# Editing a nanobody against a Holophagaceae carrier domain

The target is a carrier domain-containing protein from Holophagaceae.

Target sequence: MPPKTQDEILQWVRAALKTNFQLDPRSVHLDSNLFTDLGLDSIDEVELAQHMQEFTGRRLAPDDFRVLCTVEDVVLSVQKMLEA

Starting nanobody, numbered sequentially along the chain: QVQLQESGGGLVQAGGSLRLSCAASGNISSINDMGWYRQAPGKEREFVASIIRGGITRYADSVKGRFTISRDNAKNTVYLQMNSLKPEDTAVYYCAVVGWDEYSDWGLTVYWGQGTQVTVSS

A model of the two together, with the target as the first chain:
């Protein structure tokens, strides 16, 4: 089974944000800031991290959570989790 | 595990000020974000302010310019200085901390304080 591309992971992120936070996937871009653009506070970000862990089957380390600011950060973190 | 102790709530007239404190104890090295949320009767809990990773402050639009969040790293205490209080600021204020819990399935955990009442009379 081929590894997931960043574009495939972005599509998953868009679906997760739509399902769990009612965000329009067409408004979600790699440079979107989770708080200022998408309105996710720290508790929403923990919920998102739980979805990332469910999707990948891997734990998100505290240091990797600390760097999550944009949608691109989420995509790269998911990619790292899948490749571990 | 992290324990939170809140203080500083009370009754104040509109235009007044209060300072809330929340001291965190326990496994302090695992703490990421510290912040404040509030819940008025019949309303959902809403974000007020936080200090997040890297010391960056975040504020709800409704409190910008009136509330200031700060942190004393030596005491692991977060403060909320609330100035120019309005009756619509009346709520129970909750301290919240995002931390790492080795005993949870996914590690990251939100810890909540018991809440402290802030009442602003007109």
């Amino acid at each position: 089974m081929p590894p997931k591309t960043q574009d495939e992971i972005l599509q998953w992120v868009r679906a997760a944000l739509k399902t769990n936070f009612q965000l329009d996937p067409r408004s979600v871009h790699l440079d979107s800031n989770l708080f200022t653009d998408l309105g996710l506070d720290s508790i929403d970000e923990v919920e998102l991290a739980q979805h990332m862990q469910e999707f990948t089957g891997r734990r998100l380390a505290p240091d990797d959570f600390r760097v999550l600011c944009t949608v691109e950060d989420v995509v790269l973190s998911v990619q790292k989790m899948l490749e571990a | 595990q992290v324990q939170l102790q809140e203080s500083g709530g009370g009754l104040v007239q509109a235009g007044g000020s209060l300072r809330l404190s929340c001291a965190a104890s326990g496994n302090i090295s695992s703490i990421n974000d510290m912040g404040w949320y509030r819940q008025a009767p019949g309303k959902e809990r809403e974000f007020v302010a936080s200090i997040i990773r890297g010391g960056i402050t975040r504020y709800a639009d409704s409190v910008k310019g009136r509330f200031t969040i700060s942190r004393d790293n030596a005491k692991n205490t977060v403060y909320l200085q609330m100035n120019s209080l309005k009756p619509e600021d009346t709520a129970v204020y909750y301290c919240a901390v995002v931390g790492w819990d080795e005993y949870s399935d996914w590690g990251l955990t939100v810890y909540w304080g018991q809440g402290t009442q802030v009442t602003v009379s007109s």

All structures and effects described here come from comparing computer predictions, and none was measured.

## CDR3 and the target's R59 loop

The first design, I31→R + G107→Y + V110→P, was predicted to bind worse than the starting nanobody, which remained the current lead. In CDR3, Y107 packed against the target's R59 and P62 and hydrogen-bonded to its L60 backbone, where glycine had only grazed R59. However, P110 kept only the first of valine's contacts with the target's I43 and V46, and CDR1's previously idle position 31 now put a positive charge near the target's R66. Either could have contributed.

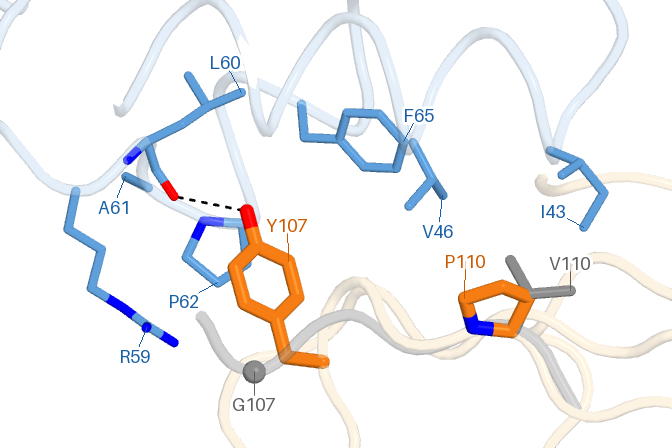
G107→Y and V110→P near the target's I43, V46 and R59 to P62, with the old binder laid onto the new pose, old side chains gray, new ones orange and target residues blue. In every panel, a dashed line is a polar contact in that particular model; the discussion ignores those that don't recur across predictions.

W100→A + D105→Q + V110→A brought a large predicted loss, with no reliable binding pose. In the current lead, W100 lay against the target's R59, A61 and P62, V110 covered its I43 and V46, and the D105 backbone bonded to its R59. Removing so much hydrophobic surface from CDR3 is a plausible cause, though the edits cannot be separated.

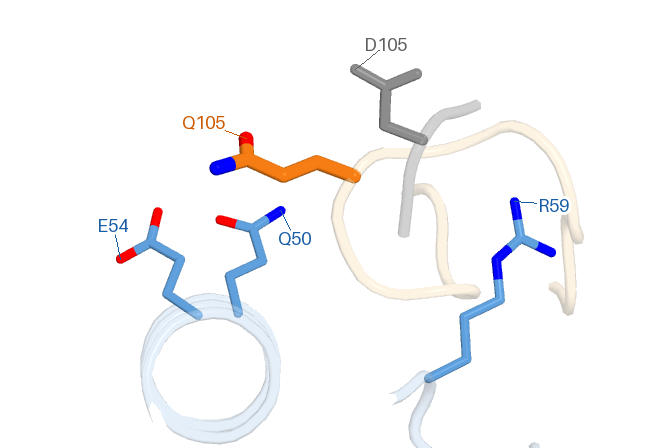
D105→Q beside the target's Q50, E54 and R59, with the variant laid onto the earlier design's pose.

With G107→Y alone, predicted binding was reduced. This time the tyrosine found no lasting contact, and although other CDR3 contacts formed, V98 left the target's F65 and W100 left its R59. Glycine may allow a loop shape that tyrosine disturbs, which could also explain some of the first design's loss.

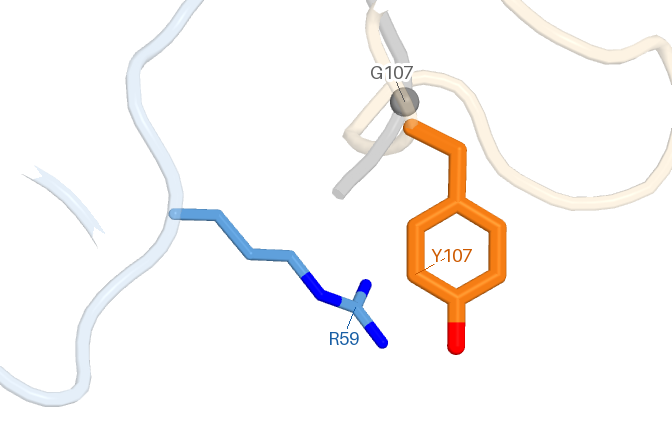
G107→Y beside the target's R59.

## CDR1, CDR2 and the target's S42, E45 and R66

D33→G was predicted to be strongly deleterious. This CDR1 aspartate had packed on the target's S42 and hydrogen-bonded to it, and without it the nanobody had no convincing pose. That interaction apparently outweighed any repulsion from the target's nearby E45, although glycine may also have loosened the loop.

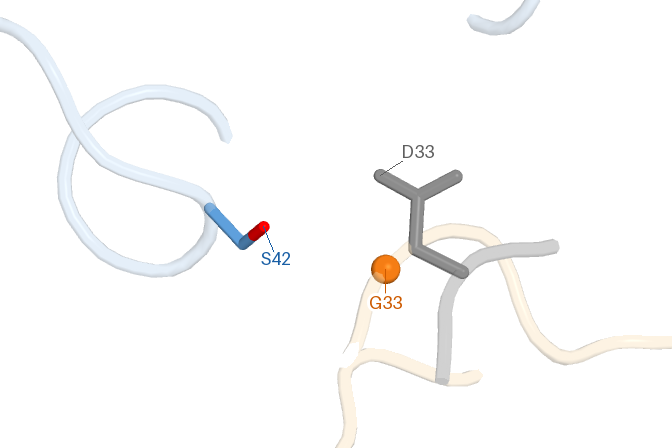
D33→G beside the target's S42.

I31→H + R53→V + E102→Q left predicted binding essentially unchanged and was not carried forward. In CDR2, R53 had made a salt bridge with the target's E45 and a hydrogen bond to its R66 backbone, whereas valine only packed on R66. H31 gained packing and a backbone hydrogen bond with that same arginine, and Q102, like the glutamate before it, hardly reached the target's R59. Either the changes offset one another or these contacts mattered little.

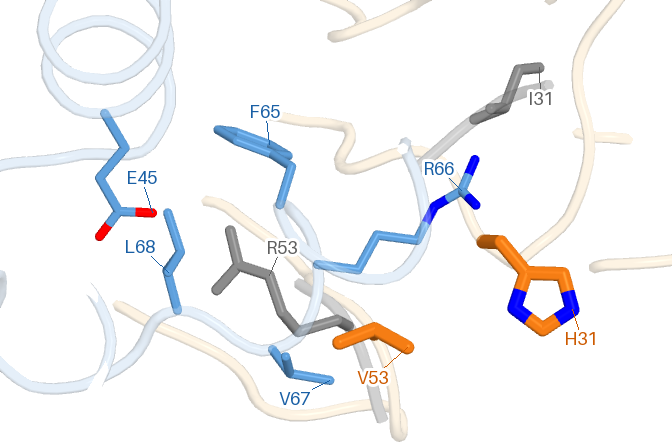
R53→V and I31→H with the target's E45 and F65 to L68.

S50→P gave a poorer predicted binder. This CDR2 position was marginal either way, with serine brushing the target's S42 and proline its D41. The cost may have been indirect, since proline constrains the backbone and the nanobody's R58 lost its salt bridge to the target's E45.

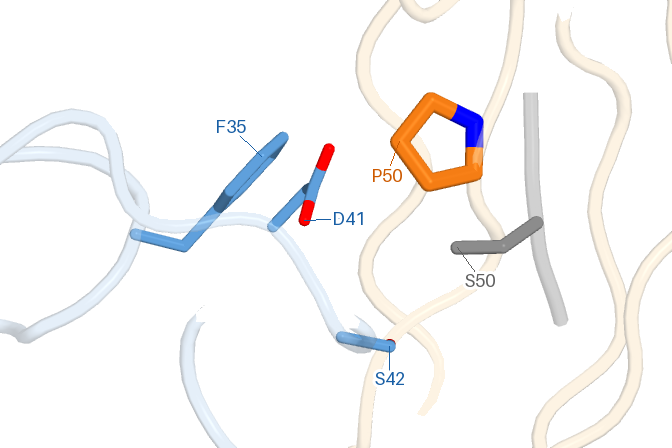
S50→P near the target's F35, D41 and S42.

The charge reversal R53→E was predicted to be neutral, so the current lead stayed. Glutamate gave up the salt bridge to the target's E45 and made one with its R66, while the nanobody's E102 gained a backbone hydrogen bond to the target's R59. With an acid and a base both within reach, position 53 seemed able to carry either charge.

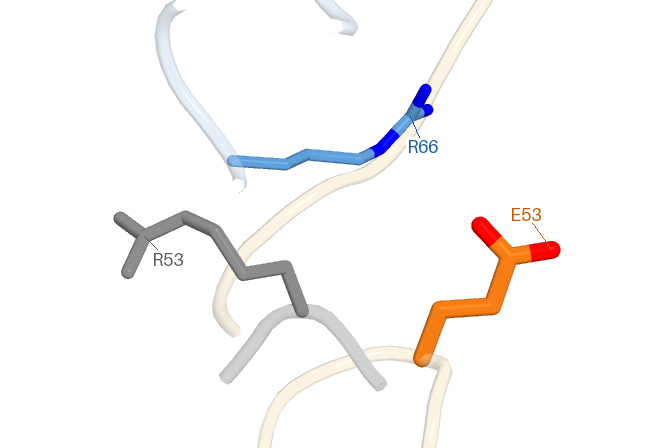
R53→E beside the target's R66, with the old binder laid onto the new pose.

## The hydrophobic patch at the target's I43, V46 and F65

Predicted binding fell sharply with D105→Q + G107→R + V110→P, and no dependable pose emerged. The edits replaced the valine covering the target's I43 and V46 and altered both CDR3 positions lying by its R59. An arginine at 107 might repel R59, and proline might distort the loop, but neither idea was tested alone.

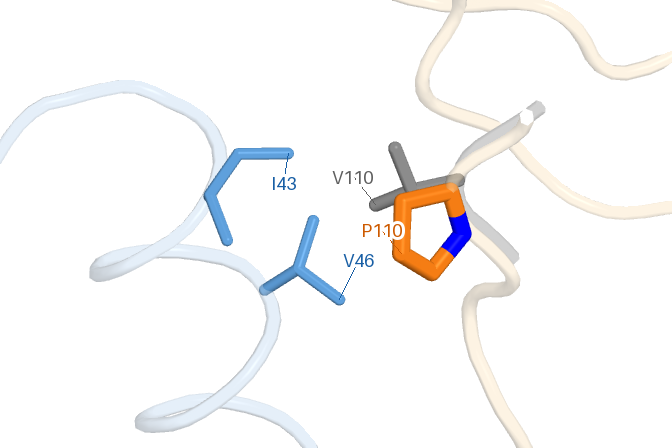
V110→P beside the target's I43 and V46.

R53→N + R58→N + V98→P was also predicted to bind far worse, and the complex could not be placed with confidence. The nanobody's R58 had packed on the target's F35 and paired with its E45, while V98 in CDR3 had rested on its V46 and F65. Position 53 had already tolerated change, so suspicion falls on the other edits, or on losing both salt bridges to E45 at once.

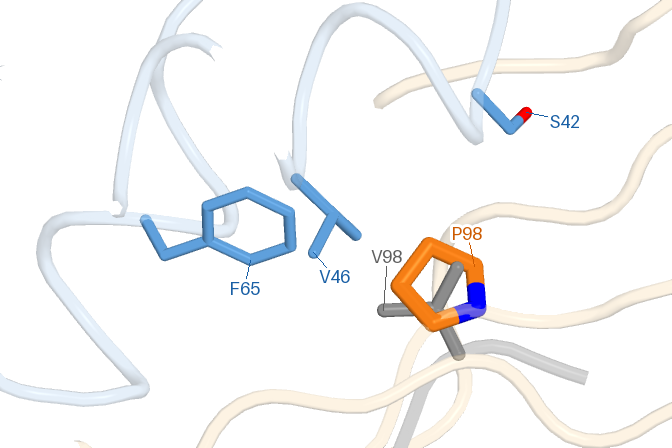
V98→P near the target's S42, V46 and F65.

R53→S + V98→I + D105→G produced a predicted gain and became the current lead. I98 kept valine's contacts with the target's V46 and F65 and also reached its S42. S53 retained only the packing on the target's R66. G105 preserved the hydrogen bond to the target's R59, which needs only the backbone, and the E102 backbone bonded there too. Fuller packing by isoleucine is an attractive explanation, but the credit belongs to the edits as a set.

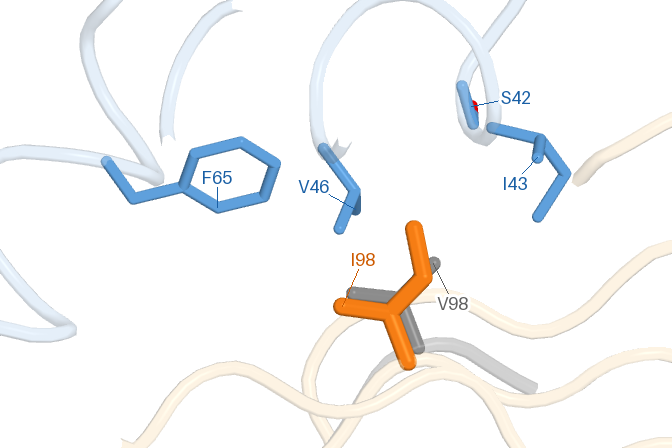
V98→I with the target's S42, I43, V46 and F65.

Against this new lead, S30→N + A96→K + I98→Q showed a large predicted loss and yielded no trustworthy pose. S30 and A96 had only skimmed the target's R66 and I43, respectively, but I98 had sat squarely on the hydrophobic patch. A polar glutamine there, or a long charged lysine beside the target's I43, would probably be hard to bury.

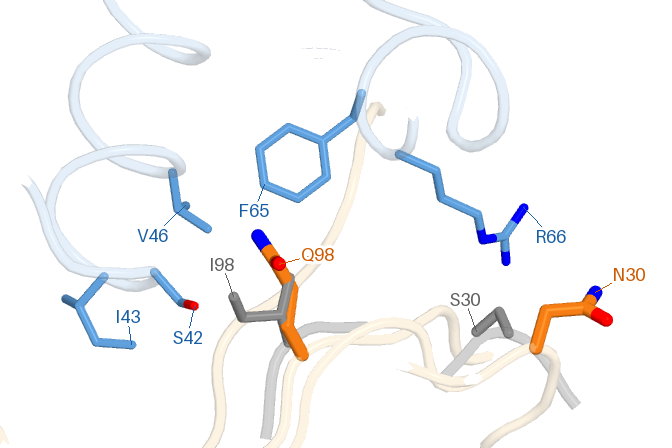
I98→Q and S30→N near the target's S42, I43, V46, F65 and R66, with the variant laid onto the earlier design's pose.

N32→I improved predicted binding, and this design took over as the current lead. The CDR1 asparagine had hydrogen-bonded to the target's R66 and packed against it. Isoleucine gave up the bond, kept the packing and added the target's F65. Because this was a single edit, the gain belongs to it, and covering the aromatic ring was probably worth more than the polar contact.

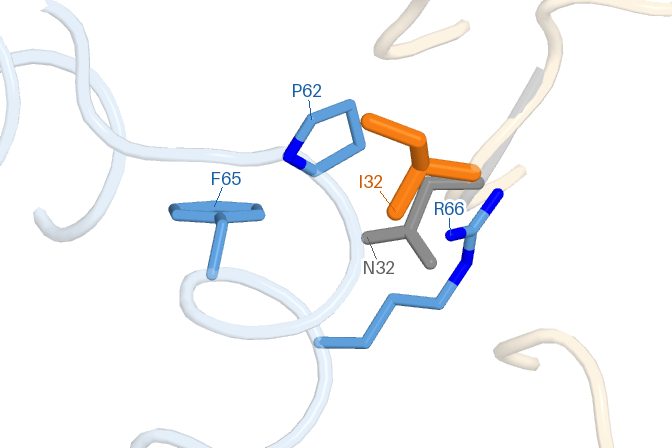
N32→I with the target's P62, F65 and R66.

## Around the target's S42 and R59

S50→P + A96→G + G105→V was a much poorer predicted binder. V105 kept the backbone bond to the target's R59, G96 lost alanine's faint touch on its I43, and P50, like serine, stayed at the fringe of its S42. More changed nearby: the framework's F47 came off the target's F35, and the nanobody's R58 lost its bonds to the target's S42 and E45. That salt bridge had also broken with S50→P alone, which suggests the proline was partly responsible.

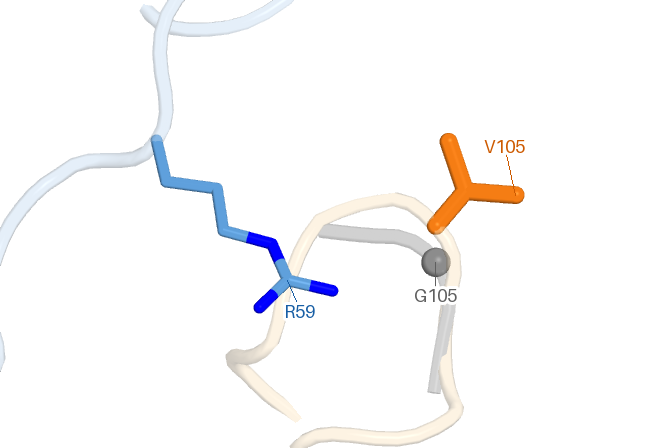
G105→V beside the target's R59.

I52→V made no real difference to predicted binding and was not kept. Neither side chain at this CDR2 position held a lasting contact with the target, so removing one methyl group presumably had little to disturb.

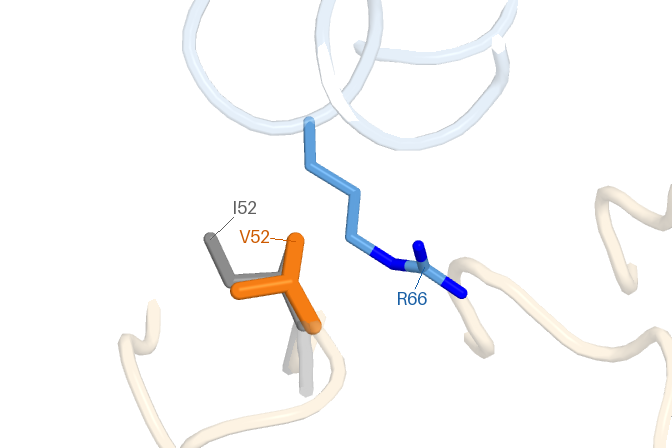
I52→V near the target's R66.

For I98→F + E102→W + V110→I, predicted binding was greatly reduced, with no credible pose to inspect. In the current lead, I98 fitted against the target's S42, I43, V46 and F65, V110 shared its I43 and V46, and the E102 backbone bonded to its R59. Every edit added bulk, so crowding of an already filled patch is a reasonable but unproven explanation.

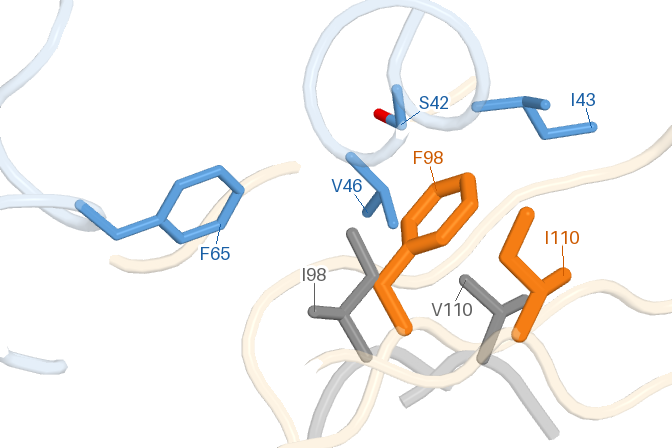
I98→F and V110→I with the target's S42, I43, V46 and F65.

D33→Y led to a large predicted loss. Tyrosine packed on the target's S42 and F65 but lacked aspartate's hydrogen bond to S42. New contacts appeared elsewhere, yet CDR3 loosened, with W100 leaving the target's L60 and W106 leaving its R58 and R59. Since glycine had also fared badly here, the position probably needs a compact hydrogen-bonding side chain.

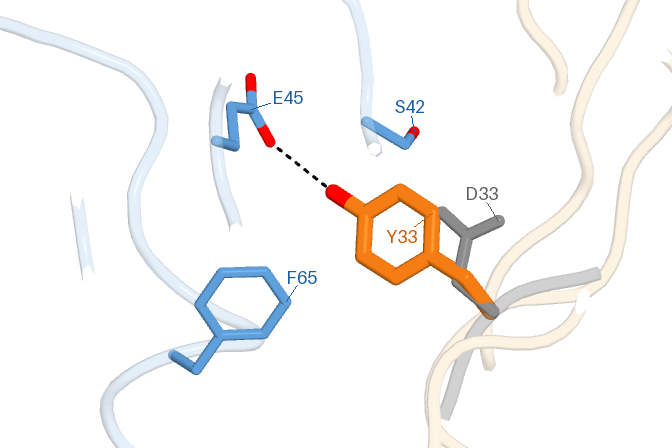
D33→Y with the target's S42, E45 and F65.

## The final nanobody and the target's preferences

The best design overall carried N32→I + R53→S + V98→I + D105→G. It was predicted to bind far better than the starting nanobody, with moderate confidence in the modelled interface.

Final sequence: QVQLQESGGGLVQAGGSLRLSCAASGNISSIIDMGWYRQAPGKEREFVASIISGGITRYADSVKGRFTISRDNAKNTVYLQMNSLKPEDTAVYYCAVIGWDEYSGWGLTVYWGQGTQVTVSS

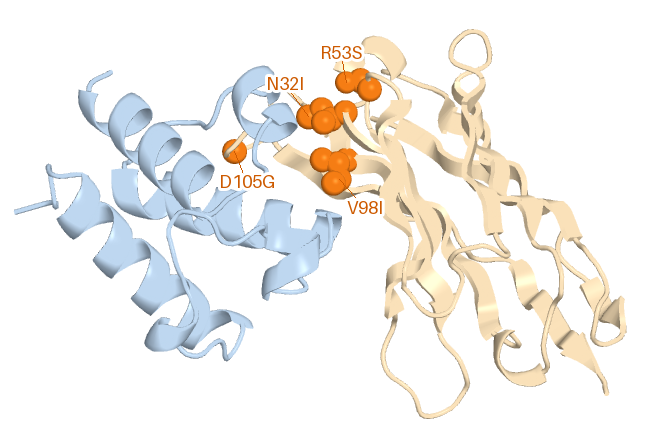
The whole final complex, with the target pale blue, the nanobody pale orange and the side chains that differ from the start as orange spheres.

The predictions favor covering the target's I43, V46 and F65 with medium-sized aliphatic side chains, here the nanobody's I32, I98, L108 and V110. The framework's Y37, R45 and W112 also packed on the target's I43, and F47 on its F35. Beside this patch, they favor keeping the nanobody's D33 bonded to the target's S42, and its R58 paired with the target's E45. Along the target's R59 loop, the favored arrangement was packing by W100 and W106, backbone hydrogen bonds from CDR3 positions 102, 104 and 105, and a glycine at 107. Nanobody position 53 tolerated varied chemistry, and 52 a small trim.

The predictions argue against glycine or tyrosine at nanobody position 33, proline at 50 and tyrosine at 107. Proline, glutamine or phenylalanine at 98, and any replacement tried for V110, also look risky, though these appeared only alongside other edits.